# Fitting a nanobody to an acidic helical surface

How can a binder cover hydrophobic side chains when carboxylates lie all around them? Burying nonpolar surface is generally favorable, but taking water away from a charged group is costly unless a polar partner replaces it. This is the problem posed by a largely helical site on a plasmid stabilization protein from the Bacteroidota/Chlorobiota group.

Target sequence: MKEVQWTETAKKTLQETSDFILELWNSNVNDGFVEQLEYRINQLQNNPELGTAFQNTQIRKLVIHKTVSLFYTNTPKYIKLLVIWDNRQNSDKLLDKLTDANKR

The binder is a nanobody (VHH) of 123 residues, with binding loops CDR1, CDR2 and CDR3.

Starting sequence: EVQLVESGGGLVQPGGSLRLSCAASGFSLSSLRRIGWVRRAPGKGEELVAYIYTSLRVTWYADSVKGRFTISADISKNTAYLQMNSLRVEDTAVYYCARVLSVSGRRYQYDYWGQGTLVTVSS

The two are predicted to dock like this:
Amino acid sequence: MKEVQWTETAKKTLQETSDFILELWNSNVNDGFVEQLEYRINQLQNNPELGTAFQNTQIRKLVIHKTVSLFYTNTPKYIKLLVIWDNRQNSDKLLDKLTDANKR
Amino acid sequence: EVQLVESGGGLVQPGGSLRLSCAASGFSLSSLRRIGWVRRAPGKGEELVAYIYTSLRVTWYADSVKGRFTISADISKNTAYLQMNSLRVEDTAVYYCARVLSVSGRRYQYDYWGQGTLVTVSS
Repeated sequence: MKEVQWTETAKKTLQETSDFILELWNSNVNDGFVEQLEYRINQLQNNPELGTAFQNTQIRKLVIHKTVSLFYTNTPKYIKLLVIWDNRQNSDKLLDKLTDANKR
Repeated sequence: EVQLVESGGGLVQPGGSLRLSCAASGFSLSSLRRIGWVRRAPGKGEELVAYIYTSLRVTWYADSVKGRFTISADISKNTAYLQMNSLRVEDTAVYYCARVLSVSGRRYQYDYWGQGTLVTVSS
């Protein structure tokens, strides 16, 4: 299985997305999101090309749960997690977050 | 029923170390998703010190403890830990383990609070 690296931006957006789900829905929906995220990360470790290419970049997008996607890159050594993003949020900020996460 | 029980507190001198434990019963740590440590000192409010997503192993630390404290989880022992190094007098507090429901917006929400364990850092 390929190793996973969590960027600081990915950790922050995980917290933000989890708390957003809790605020709009409930702990059961958040538990489902977290469980699905665990499952999809495990799939990536066995198949790094599982997500779809994002805007013709090296960044790939993988739908995790309902409106939430995981953005990542497949480097030679590890799978680098960049951003966890709910598409109901302001999309203008997504590119900035991806740029910041990918530099680290 | 569902319980979190803290242990490992005590009296320690500045610069010393302690390891707190949070044993879960009635449910698995993995089913809690996110568990954390909250501390309270006399005359102060609650401070969320650290949390961990139990299966993902993603951690977060308050700026006041970053670099000195390490949170971990051992699913096979159904126990979370807080390793506290380089302790300071201002770390003196009762430390509680809880499931962390929300830390975003204007609401910090927790449930399944333990009874607390006292940490005293004093010369």

Numbering runs sequentially along each chain and follows no antibody scheme. Every structure and outcome here is computed, and none has been confirmed by experiment. Each mutant is made from the best design so far, called the parent, and compared with it.

## 1. Y53F+S102N

In the binder, Tyr53 of CDR2 rests against target Leu14 and Val34, while Ser102 of CDR3 grazes target Asp19 and Leu22. In the prediction, Y53F+S102N behaves as a compromised binder. No reliable complex emerges, and the cost of removing the tyrosine hydroxyl cannot be separated from that of enlarging the serine.

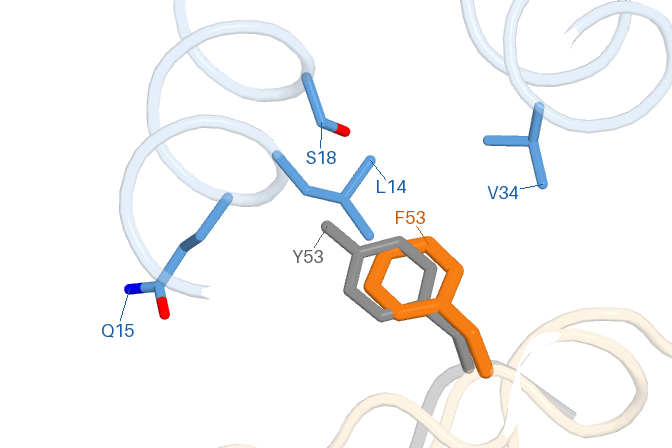
Y53F is shown with the old side chain in gray, the new one in orange, and target Leu14, Gln15, Ser18 and Val34 in blue. Throughout, dashed lines are the polar contacts of just the one model drawn; some don't hold up in repeat predictions, and the text doesn't count them.

## 2. V103Y

Binder Val103, in CDR3, lies against target Gln15 and hydrogen bonds through its backbone to target Asp19. V103Y is flagged for a predicted loss of affinity. Its placement on the target is uncertain, but the bulky ring may disturb the close approach that a backbone hydrogen bond requires.

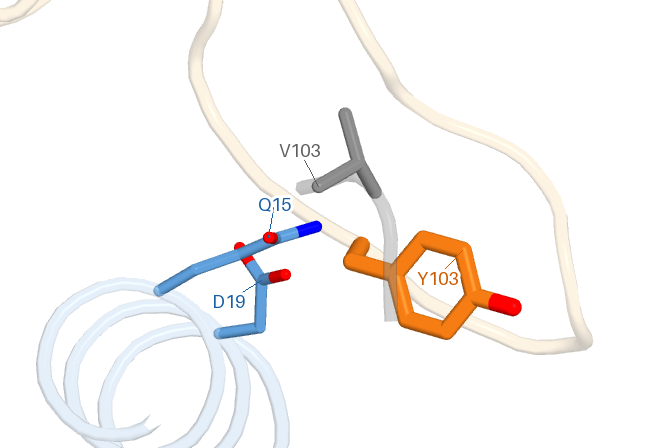
V103Y is shown with target Gln15 and Asp19.

## 3. R34N+T59V

The binder's Arg34, in CDR1, lightly touches target Ser18, Asp19 and Leu22, and its Thr59, in CDR2, just reaches target Lys11. For binding to the target, R34N+T59V is predicted to be detrimental. There is no dependable structure to inspect. Losing a positive charge near Asp19 is a plausible cause, though either change could be responsible.

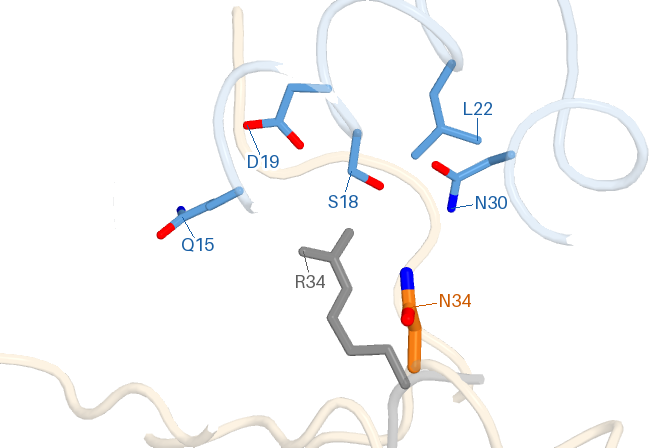
R34N appears among target Gln15, Ser18, Asp19, Leu22 and Asn30.

## 4. S55D

Binder Ser55, in CDR2, sits against target Glu38. With S55D, predicted binding deteriorates relative to the parent. The new contacts are unresolved, but aspartate brings extra bulk and a negative charge next to a glutamate, and both may be unwelcome.

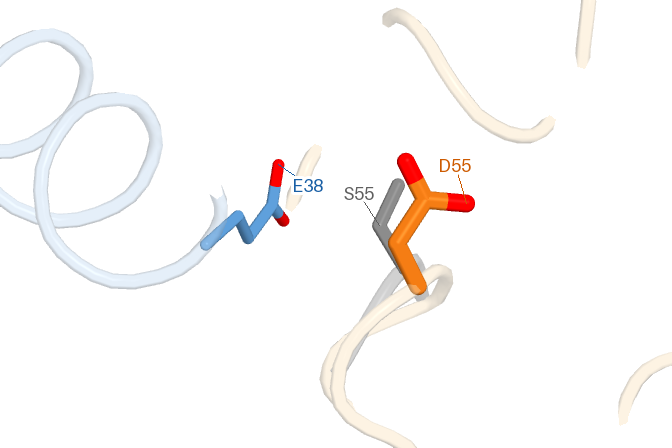
S55D is shown beside target Glu38.

## 5. Y53T

Threonine replaces the binder's Tyr53, whose ring covers target Leu14 and Val34. In the modelled complex, Y53T is an affinity-reducing change. The binder finds no convincing placement, perhaps because a short, branched side chain cannot span these two hydrophobic residues.

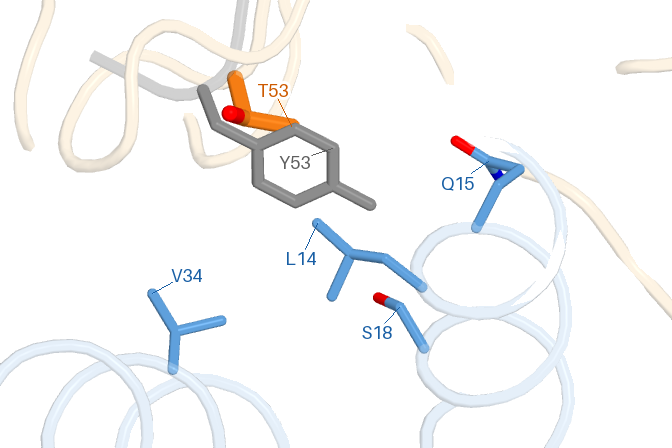
Y53T is shown with target Leu14, Gln15, Ser18 and Val34.

## 6. S102T+S104G

In the binder's CDR3, Ser102 skims target Asp19 and Leu22, while Ser104 leans on Asp19 and makes a backbone hydrogen bond to it. S102T+S104G is predicted to behave as a weaker binder. Its geometry is uncertain. Glycine could loosen the loop or threonine could crowd it, and this pair does not distinguish the two.

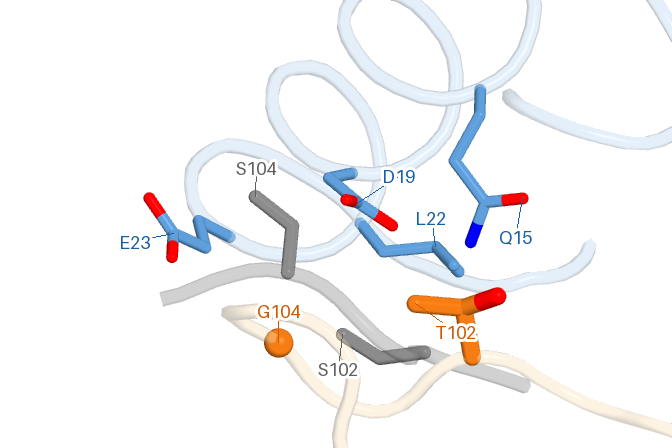
S102T+S104G appears with target Gln15, Asp19, Leu22 and Glu23.

## 7. Y53Q

Here the binder's Tyr53, lying over target Leu14 and Val34, becomes glutamine. The calculation flags Y53Q for a loss of affinity and offers no trustworthy complex. Glutamine can still hydrogen bond, but its flexible, polar side chain is probably a poor substitute for a broad aromatic face.

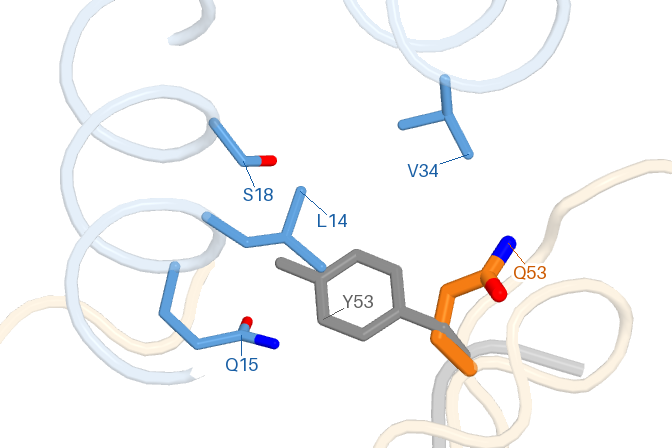
Y53Q is drawn beside target Leu14, Gln15, Ser18 and Val34.

## 8. L56I

Binder Leu56, in CDR2, contacts target Trp6 and Glu38. For binding, L56I is expected to be detrimental, and the mutant cannot be placed reliably. The two side chains are isomers, so shape is the likely issue: isoleucine branches closer to the backbone.

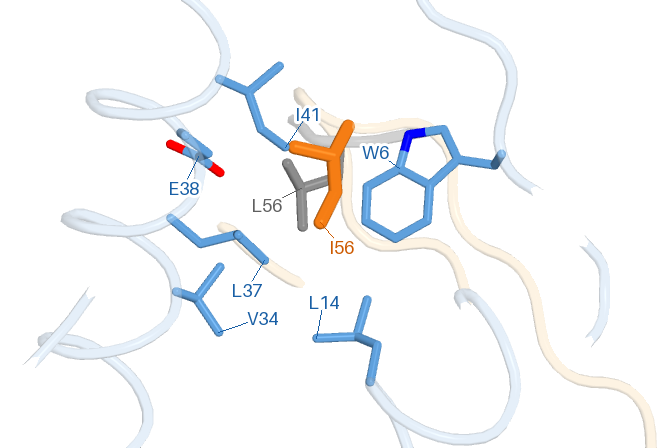
L56I is shown among target Trp6, Leu14, Val34, Leu37, Glu38 and Ile41.

## 9. S55H

Histidine replaces the binder's Ser55, which rests on target Glu38. Computed binding deteriorates against the parent, with no well-defined complex. Since aspartate and histidine differ in charge yet both fare worse than serine, limited room is a reasonable common explanation.

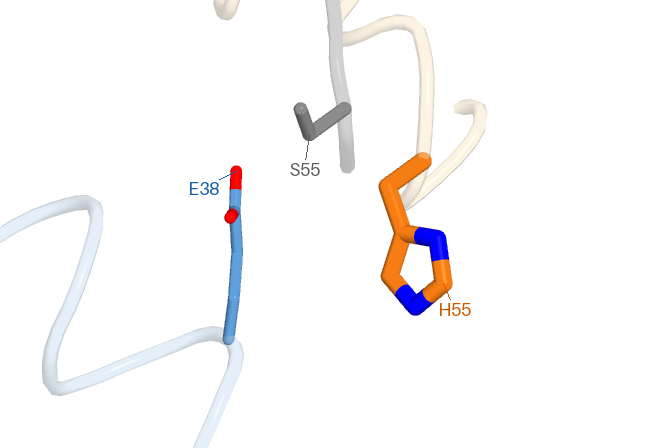
S55H is drawn next to target Glu38.

## 10. Y53W

Tryptophan replaces the binder's Tyr53 over target Leu14 and Val34. In the modelled complex, Y53W is an affinity-enhancing change, and this mutant becomes the parent.

Trp53 lies against target Leu14 and Ser18, and binder Leu56 now reaches Leu14 as well. Binder Arg33 trades its salt bridge with target Glu38 for one with Asp31. Taken with the phenylalanine, threonine and glutamine mutants, this suggests that the position rewards a large aromatic surface, perhaps one with a polar edge.

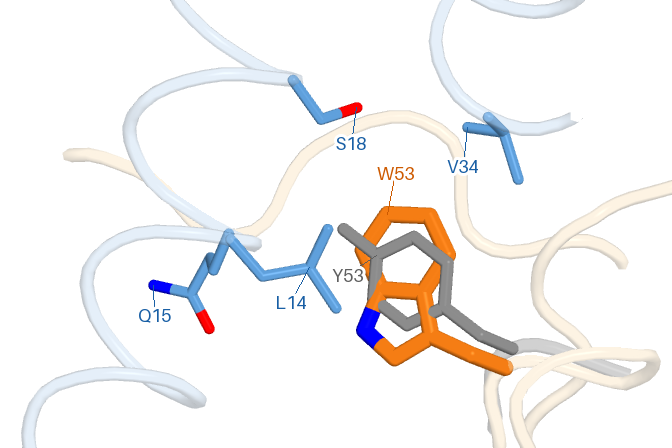
Y53W appears with target Leu14, Gln15, Ser18 and Val34.

## 11. S55G

In the Trp53 parent, binder Ser55 only brushes target Glu38. S55G behaves as a greatly improved binder in the prediction and is carried forward.

Gly55 has the same faint contact, so the contacts do not explain the gain. Glycine may relieve crowding or allow a backbone conformation that seats CDR2 better. Either reading fits the losses with aspartate and histidine.

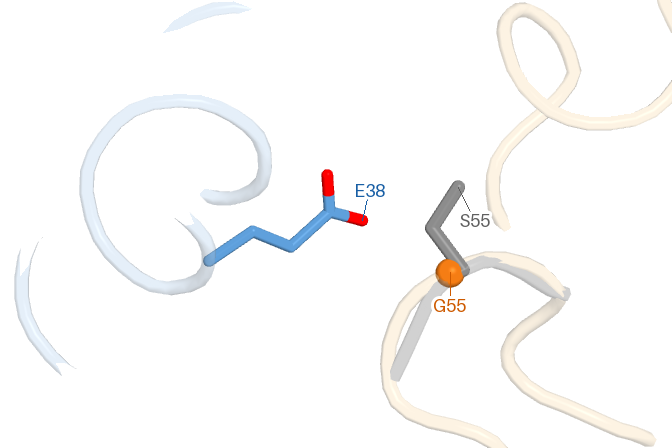
S55G is shown with target Glu38.

## 12. L56V

Binder Leu56 now nestles among target Trp6, Leu14, Leu37 and Glu38. L56V is flagged for a large predicted loss of affinity and yields no reliable structure. Valine branches early, like isoleucine, and is also shorter. Both results suggest that this patch needs the reach and forked tip of leucine.

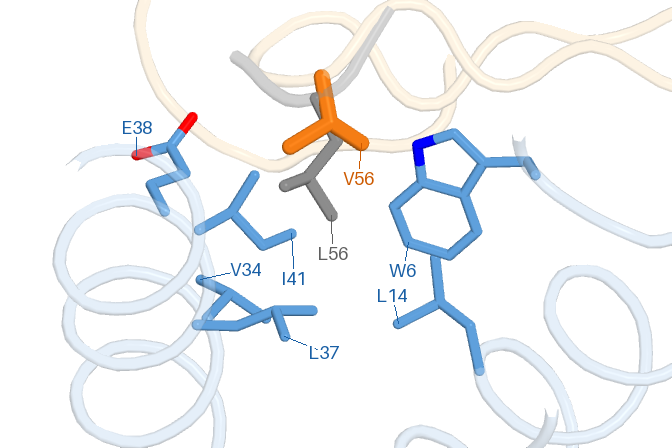
L56V appears among target Trp6, Leu14, Val34, Leu37, Glu38 and Ile41.

## 13. R33K+S104D

In the current parent, Arg33 of CDR1 lies along target Asp31 and Val34 and forms salt bridges with Glu35 and Glu38. Binder Ser104 contacts target Asp19, with a hydrogen bond from its backbone. For binding to the target, R33K+S104D is predicted to be beneficial, and both changes join the parent.

Lys33 keeps the packing and the Glu38 bridge but gives up Glu35. Asp104 preserves the Asp19 contacts while bringing a like charge close to target Glu23. These contacts offer no obvious reason for the gain, and neither change can take the credit alone.

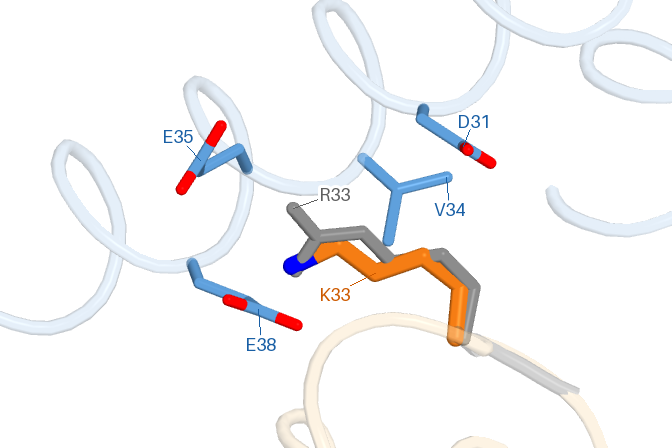
R33K is shown with target Asp31, Val34, Glu35 and Glu38.

## 14. L101N

Binder Leu101, in CDR3, makes only glancing contact with target Asp19, Leu22 and Ser27. With L101N, predicted binding deteriorates sharply.

Asn101 still grazes Leu22 and Ser27, but its neighbors suffer. Binder Arg99 loses a salt bridge to target Asp31, and binder Val103 loses both its packing against target Gln15 and its backbone bond to Asp19. A hydrogen bond gained between binder Tyr51 and Gln15 does not compensate. Leucine may therefore help hold CDR3 in its binding shape.

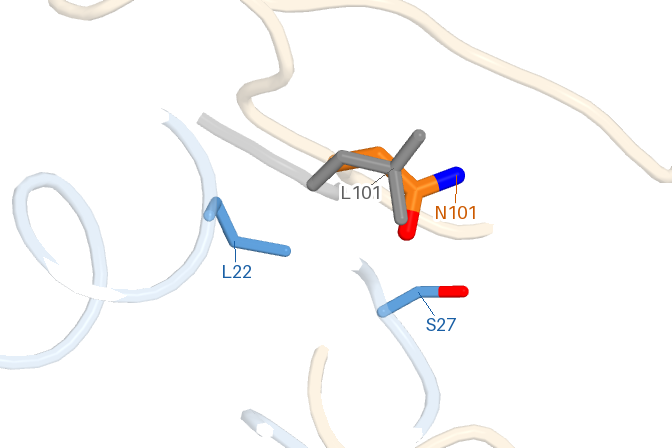
L101N is drawn beside target Leu22 and Ser27.

## 15. Y51R+G55R

In the parent's CDR2, Tyr51 only just meets target Gln15, and Gly55 brushes target Glu38. For the complex, Y51R+G55R is computed to be strongly affinity-reducing, with no credible bound arrangement. Arginine could in principle pair with Glu38, but its bulk conflicts with the apparent preference for a small residue at 55. The loss of Tyr51 may also contribute.

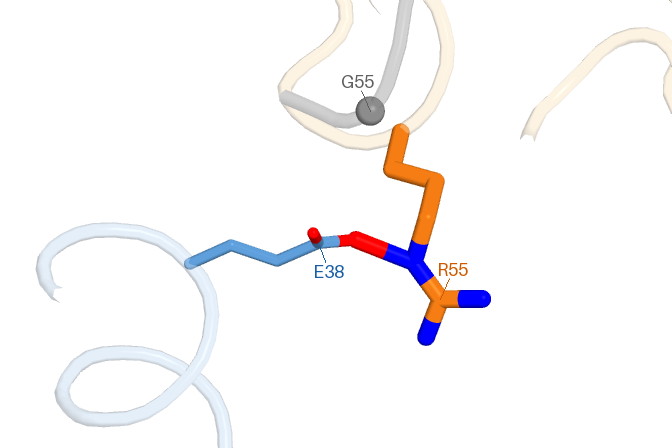
G55R appears next to target Glu38.

## 16. Y51L

This change isolates binder Tyr51, which hydrogen bonds to target Gln15 in the starting design but hardly touches it in the parent. Y51L is predicted to behave as a severely compromised binder.

Leu51 stays in marginal contact with Gln15, and binder Trp53 now also leans on that residue. Such small shifts do not account for the loss. Tyrosine may support the neighboring loops or supply an intermittent hydrogen bond.

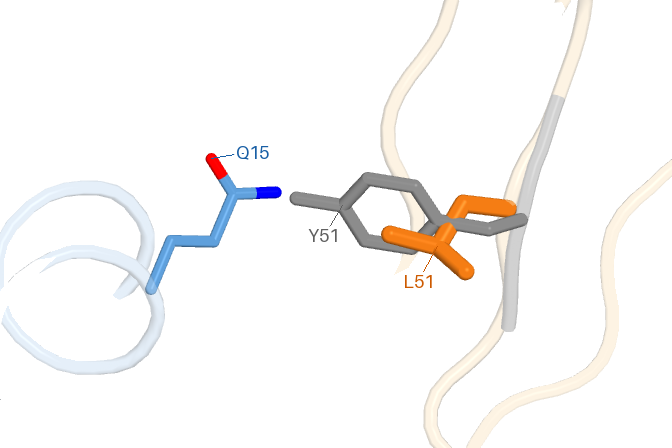
Y51L is shown with target Gln15.

## 17. S31H

Binder Ser31, in CDR1, lightly touches target Asp31. The prediction flags S31H as making little difference to affinity, so the parent keeps serine. His31 skims target Asp31 and Glu35, and binder Tyr51 regains its hydrogen bond to target Gln15. Position 31 probably lies at the rim, where a larger side chain has room but little to do.

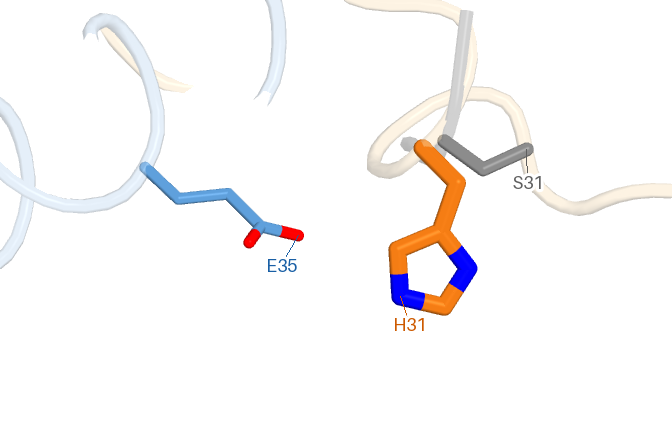
S31H is drawn beside target Glu35.

## 18. K33N+L101W

Binder Lys33 rests on target Asp31 and Val34 and pairs with Glu38, while binder Leu101 grazes target Asp19, Leu22 and Ser27. For binding, K33N+L101W is predicted to be highly detrimental, and no dependable complex results. Asparagine cannot form the salt bridge, and tryptophan may distort CDR3, but their separate effects are unknown.

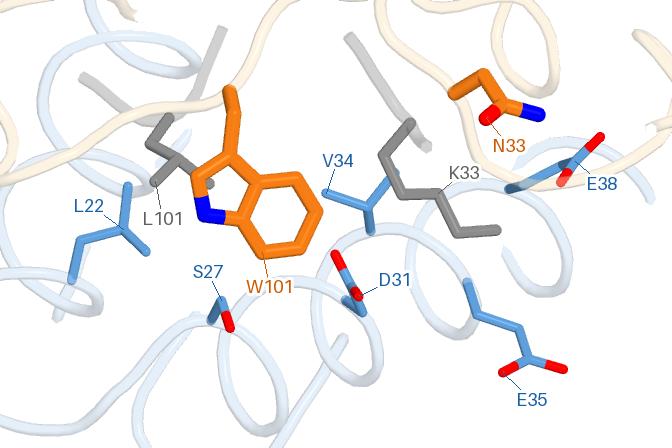
K33N+L101W is shown with target Leu22, Ser27, Asp31, Val34, Glu35 and Glu38.

## What this target wants from a binder

The best design in the series carries R33K+Y53W+S55G+S104D. It is predicted to bind far better than the start, and its interface is modelled with confidence.

Final sequence: EVQLVESGGGLVQPGGSLRLSCAASGFSLSSLKRIGWVRRAPGKGEELVAYIWTGLRVTWYADSVKGRFTISADISKNTAYLQMNSLRVEDTAVYYCARVLSVDGRRYQYDYWGQGTLVTVSS

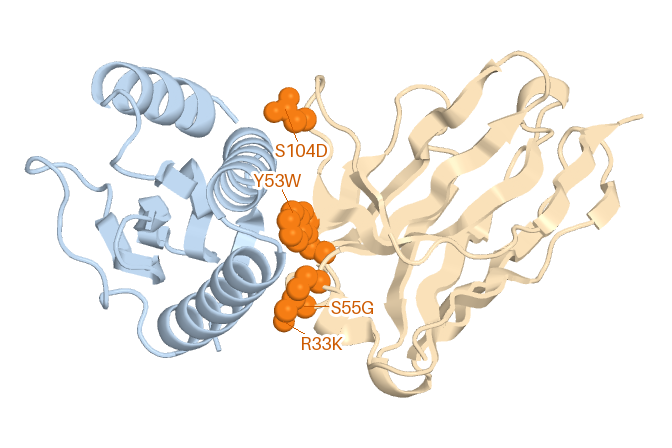
The whole complex shows the target in pale blue and the binder in pale orange, with side chains that differ from the start as orange spheres.

The predictions favor a closely fitted hydrophobic center supplied by CDR2. Tryptophan at binder position 53 covers target Leu14, Ser18 and Val34, leucine at 56 fits among target Trp6, Leu14, Leu37 and Glu38, and valine at 58 meets target Trp6 and Lys11. Glycine is preferred at binder position 55.

Around this center, they favor partners for the target's carboxylates. Binder Lys33, Arg34 and Arg99 form salt bridges with target Glu38, Asp19 and Asp31, respectively. Asp19 also takes hydrogen bonds from binder Ser102 and from the backbone of Val103 and Asp104. Net charge alone is a poor guide, since the best design accommodates Asp104 near target Glu23.

On the binder, the predictions argue against smaller, nonaromatic residues at 53, added bulk at 55 or 103, and branching near the backbone at 56. They also discourage removing the positive charges at 33 and 34, although that evidence comes only from paired changes. Finally, they favor keeping Tyr51 and Leu101, which touch the target only lightly but whose tested replacements carry a large cost in predicted binding.